Designing a nanobody against DNA-(apurinic or apyrimidinic site) lyase

Our target is DNA-(apurinic or apyrimidinic site) lyase, or a domain of it: MELARFVSLFRGRKTPIKSALLNQKLLSGVGNIYADESLFRALVRPRRRAASMTRDQLGRLYQAVQEVLKEAIALGGSSISDYVDSDGEEGFFQLQHRVYGREGEPCLVCKAPVKRVVIAGRSAHYCPKCQK

Our starting nanobody, numbered sequentially along the chain: EVQLVESGGGLVQPGGSLRLSCAASGGSSDIDVFGWFRQAPGKEREFVAAIYTLLSVEAYADSVKGRFTISADNSKNTAYLQMNSLKPEDTAVYYCAKARGRRYSDWGQGTLVTVSS

Predicted starting complex, target first:
């Protein structure tokens, strides 16, 4: 999927950008962890309305999603683990999370405490200083 | 249920090439992620390459980077691994896998690749 196609997925959507990323009809395979980590790298808050995203911001999000997925699909195979996180999700993903599951811990970039909110019944983690 | 069938393994000389195929059938997987893994005798299974076809994201183990290329044909629901410049240390049983959620949950039976003089 090219950038222009990716951008078109969010046009006119009034829902939070995280909810749009988690929509399996739009993007299969983007889970709760990957959405939080991608939004952190793109410097976007998870409650940001999808329709309010500029083309440049969506371009950064596109690149961030690709980077996170590349790491996840590689690491998911390099370590076979029965680990189940606090949300009951199983995973091979052993990368150091920058925000996911780190509520109250210092942001790795700016040291501000990572925040947690609930969006559509799912936890969302973000740095309130780095992400806008 | 997803069924995966690997093919294309065999005996090849060092420096040679092979192309592995992984045909997927059955099941209702909502994720288009194919992975290739390998296991040499007495060693743990290790990651080789993976592809997420929707966003055209590819990942490779450092040991195969520049020599192996993963690709997919969505119309045939098939992934491929082009293996070039093969070395004896590439000798292993190669497994195809398909991800469900964040894990590779569907696995093929494997195809043997032997790289020997």

Every structure and binding outcome here is computed rather than measured.

1. We begin with R103P in CDR3, where the arginine forms a salt bridge with target E90 and rests against F92. If this replacement were made, binding would probably be about the same. Proline only grazes the target, so the bridge seems dispensable, although new contacts from binder V33 and Y104 may compensate. We keep the starting sequence as our parent.

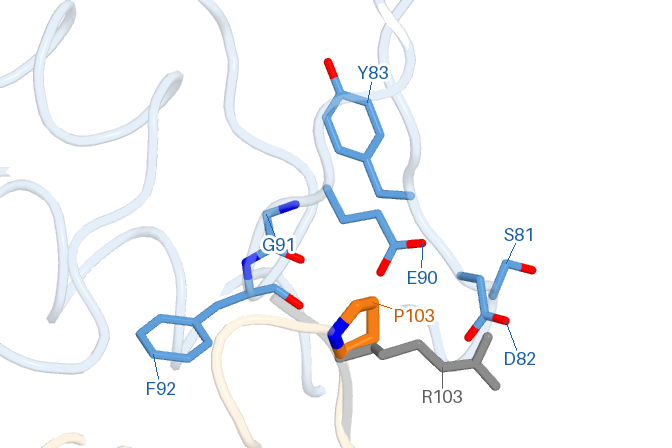
R103P near target E90 and F92, with the old side chain gray, the new one orange and target residues blue. Here and below, any dashes link polar atoms that lie close in one sampled model; the description keeps to bonds found in a majority of the models.

2. Next is Y52L in CDR2. The tyrosine hydrogen-bonds to the backbone of target S28 and leans on L69. Compared with the parent sequence, this design shows a predicted loss of affinity. No reliable pose emerges, perhaps because leucine has neither the reach nor the hydroxyl to link those residues.

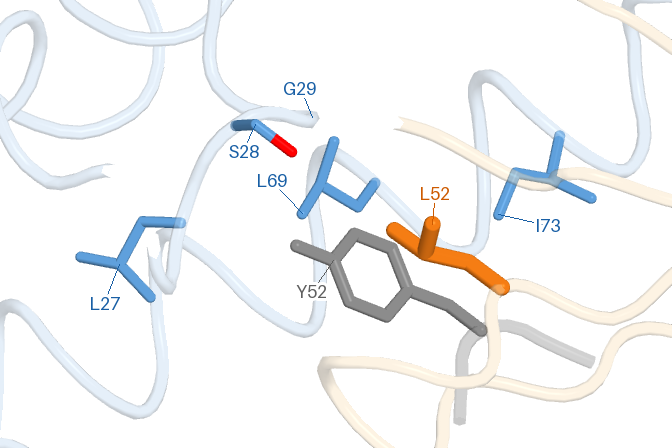
Y52L beside target S28 and L69.

3. Now take L54I in CDR2, where leucine touches target M1 and L27 and makes a backbone hydrogen bond with M1. The sequence containing L54I is predicted to bind about as tightly. The packing goes but the bond stays, suggesting that the backbone matters more here. The parent stands.

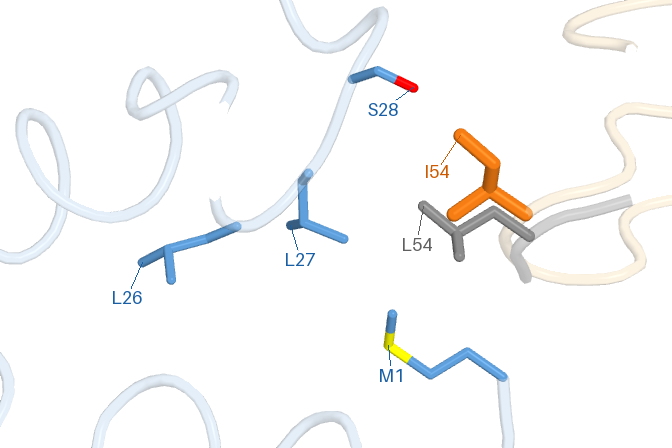
L54I near target M1 and L27.

4. Next door we try L55Y/S56T. L55 nestles against target M1 and L27, its backbone bonding to Q66, while S56 just brushes M1. As a result of the pair, predicted affinity is lost. The pose is uncertain; tyrosine may be too bulky, but we cannot separate the two replacements.

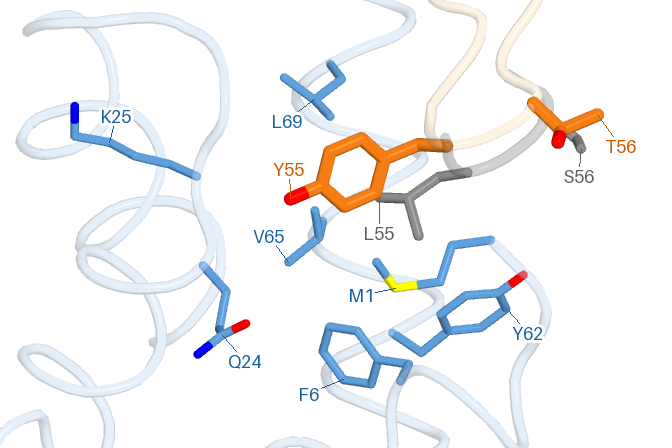
L55Y/S56T near target M1, Y62, V65 and L69.

5. Consider D30L/R102H. In CDR1, the backbone of D30 bonds to target S28; in CDR3, R102 lies against target Y34 and E89. With both replacements, binding would probably be little changed. Leucine keeps the backbone bond and histidine makes only glancing contact, so neither original side chain appears essential. We carry neither forward.

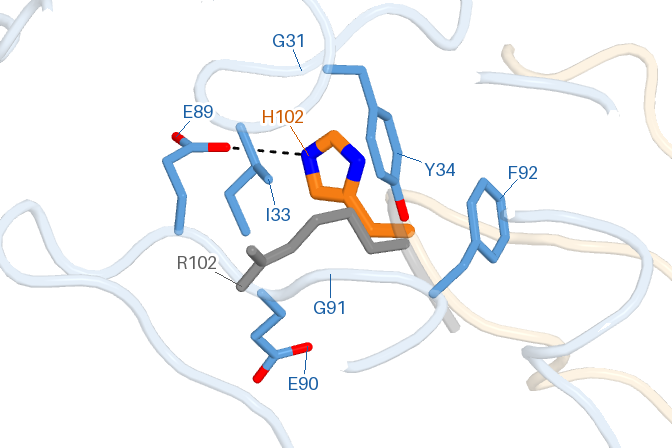
R102H near target Y34, E89 and F92.

6. R102F replaces that same arginine, next to target Y34 and E89. Relative to the parent sequence, this design shows a predicted gain in affinity. The ring settles among target G29, Y34, L69, A72, I73 and F92, a largely nonpolar pocket that probably suits it better than a charged chain. Binder D32 also takes over from D30 in bonding to target S28. This becomes the parent.

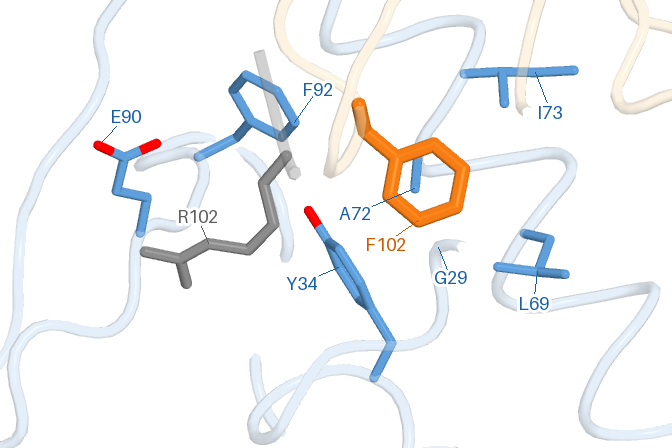
R102F among target Y34, L69, A72, I73 and F92.

7. Then comes D32G/V57M. D32 touches and hydrogen-bonds to target S28, and V57, in CDR2, sits on the helical residues Q66 and K70 of the target. This sequence is predicted to bind far more loosely, with no dependable pose. Glycine may loosen CDR1, or methionine may crowd the helix; either could be responsible.

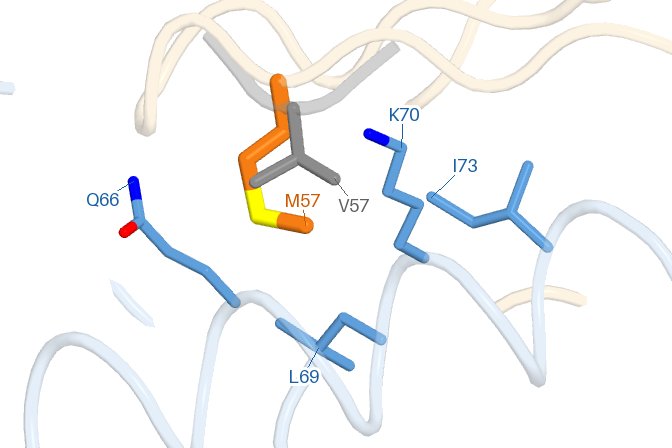
V57M beside target Q66 and K70.

8. We turn to A50F in CDR2, where the alanine's methyl meets target I73. With this replacement, much of the predicted affinity is lost. The complex cannot be modelled with confidence, plausibly because a ring has no room so close to the helix.

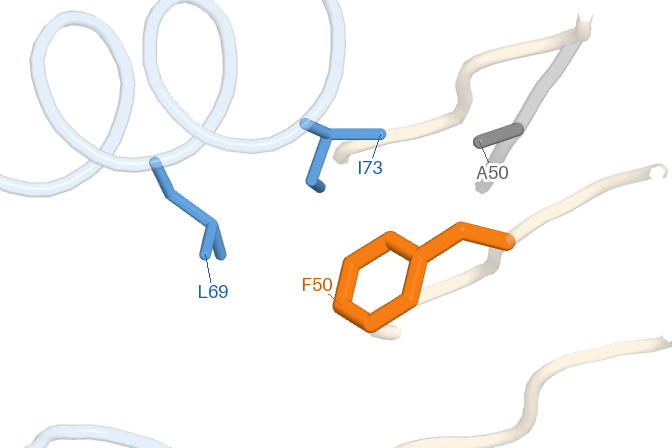
A50F near target L69 and I73.

9. Y104R alters a CDR3 tyrosine that covers target G76 and G77 and hydrogen-bonds to the backbone of I73. If we made it, binding would probably be severely compromised. No trustworthy pose is found. Glycines leave the helix backbone exposed, and a flat ring presumably covers it better than a flexible, charged chain.

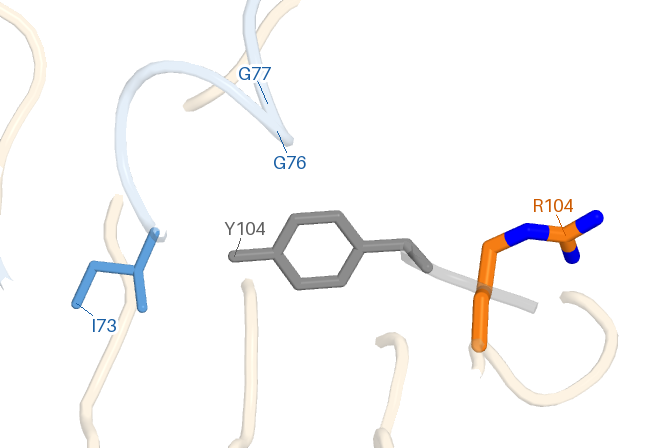
Y104R, laid onto the earlier design's pose, with target I73, G76 and G77.

10. We revisit Y52L, now with F102 present; the tyrosine still links target S28 and L69. Against the parent sequence, the design shows lower predicted affinity. Leucine scarcely reaches target L69 and I73, while binder D32 loses target S28 and binder F102 loses L69. The tyrosine therefore seems to support its neighbors too.

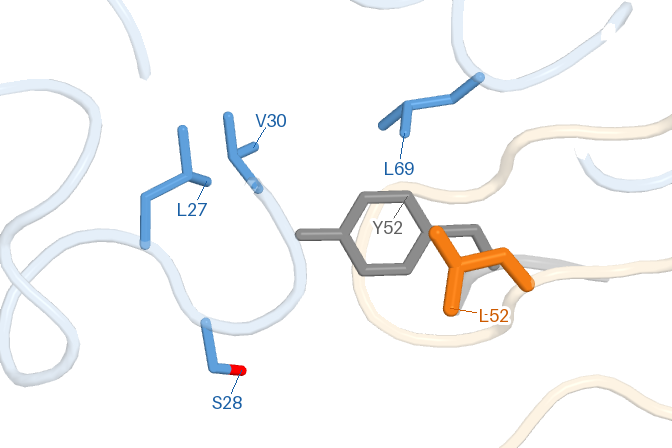
Y52L near target S28, V30 and L69.

11. Back in CDR1, D32Y replaces the aspartate that hydrogen-bonds to target S28. This sequence is predicted to bind more tightly. Tyrosine gives up the bond but still lies against S28, and binder R103 gains a salt bridge with target D82. A broad ring may suit this loop better than a carboxylate, which is costly to strip of water. We adopt it.

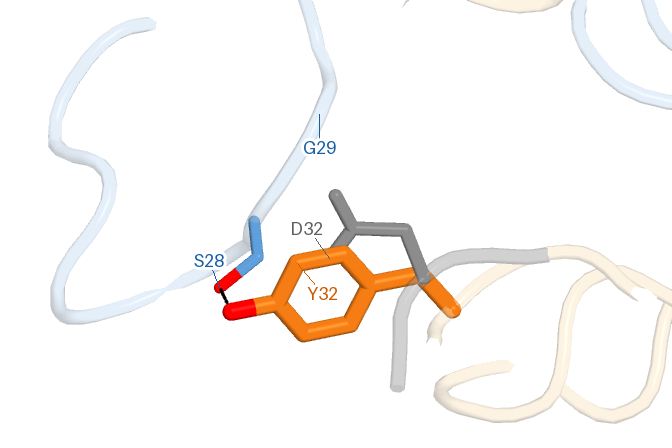
D32Y beside target S28 and G29.

12. L55E changes the leucine resting on target M1 and L27. As a result, predicted affinity falls sharply, and no convincing pose remains. The likely cost is placing a negative charge among greasy side chains.

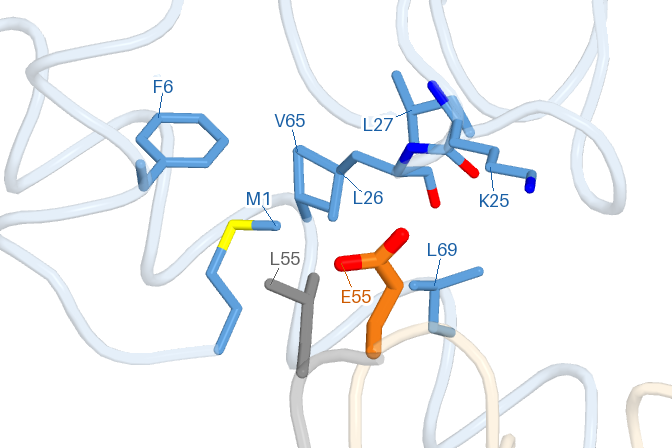
L55E near target M1, F6, L27 and V65.

13. Now we pair A50G/L54P. A50 touches target I73, while L54 contacts target S28 and bonds through its backbone to M1. If both were made, binding would probably improve. Glycine draws back from I73, which framework F47 of the binder now meets, and proline retains the M1 bond. Extra room or a stiffer loop could explain this, and we cannot say which. Both join the parent.

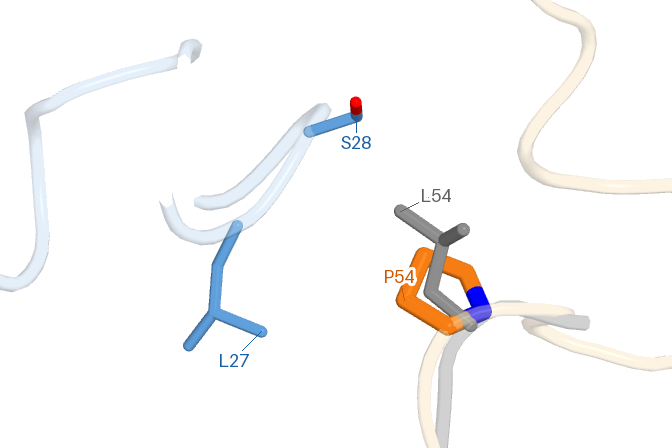
L54P near target L27 and S28.

14. Y104F removes the hydroxyl that bonds to the backbone of target I73 from the ring covering G76 and G77. Compared with the parent sequence, this design gains predicted affinity. The ring stays on the glycines and no new contact appears, so the contacts do not explain the gain. Perhaps the bond never repaid the cost of burying a polar group. We carry F104 forward.

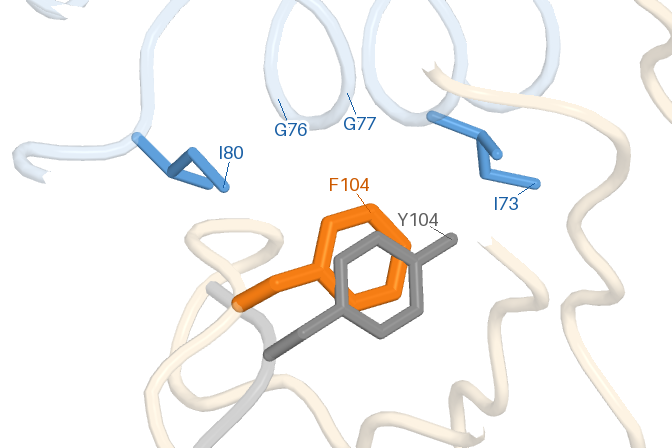
Y104F beside target I73, G76 and G77.

15. With F102G/F104Y we change both the ring lodged among target Y34, L69, A72 and I73 and the ring over G76 and G77. This sequence is predicted to bind much more loosely. Tyrosine restores its bond to I73, but glycine leaves the pocket empty. That vacancy probably matters, although the design also undoes the favorable Y104F.

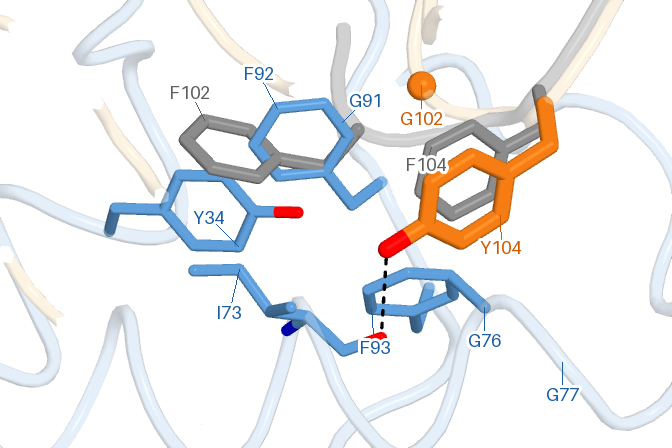
F102G/F104Y with target Y34, I73, G76 and G77.

16. P54Q replaces the proline whose backbone bonds to target M1. As a result, predicted affinity is neither gained nor lost to any clear degree. Glutamine keeps that bond and adds hydrogen bonds to target S28, which may merely replace bonds to water. Proline stays.

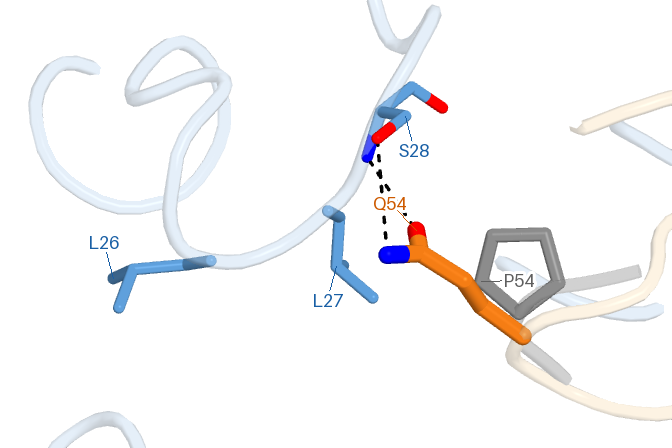
P54Q near target L27 and S28.

17. I51D changes a CDR2 residue that hardly touches target I73. If it were made, binding would probably be greatly weakened. Aspartate is just as remote, so the contacts offer no explanation. This isoleucine usually faces a nanobody's core, where a charge could unsettle the loop.

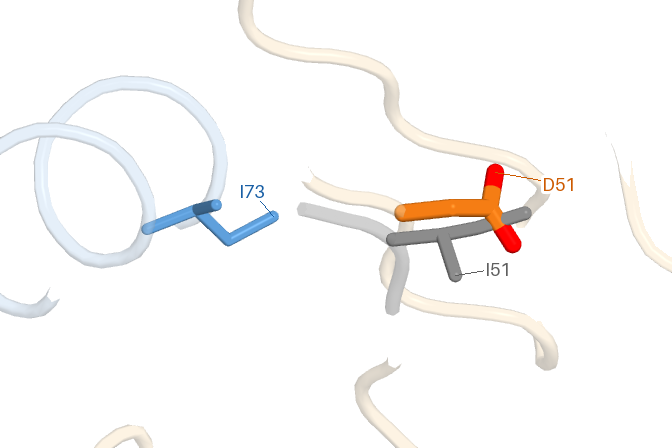
I51D near target I73.

The best design overall is design 14, which carries D32Y/A50G/L54P/R102F/Y104F and is predicted to bind far better than the start, with a confidently modelled interface: EVQLVESGGGLVQPGGSLRLSCAASGGSSDIYVFGWFRQAPGKEREFVAGIYTPLSVEAYADSVKGRFTISADNSKNTAYLQMNSLKPEDTAVYYCAKARGFRFSDWGQGTLVTVSS

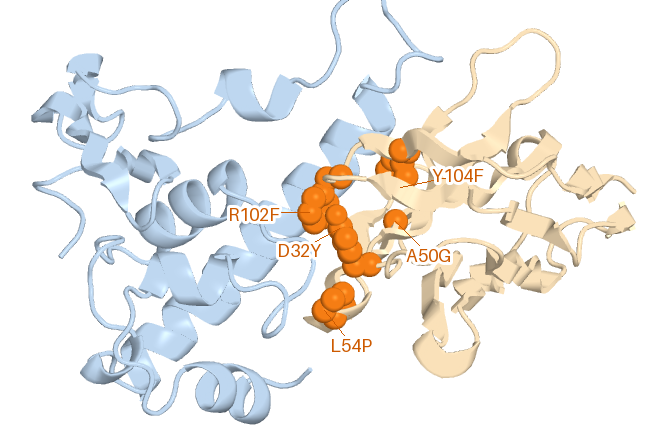
The final complex, with the target pale blue, the binder pale orange and side chains that differ from the start as orange spheres.

So what does this target want? The predictions favor aromatic rings along its helix and the nearby loop: phenylalanine at binder position 102 for the pocket around target Y34, L69 and I73, and phenylalanine at 104 over target G76 and G77. They favor tyrosine at binder 32 against target S28 and G29, and at 52 to link target S28 with L69.

Around these, the favored binder keeps nonpolar L55 on target M1 and L27, a small residue at 50, and a backbone bond from 54 to target M1, with some freedom of side chain there. Binder F37, F47, V57 and A59 complete the contact with the helix. The predictions argue against bulk at binder 50, leucine at 52, and charge at 51, 55 or 104, and give little reason to chase hydrogen bonds or salt bridges for their own sake.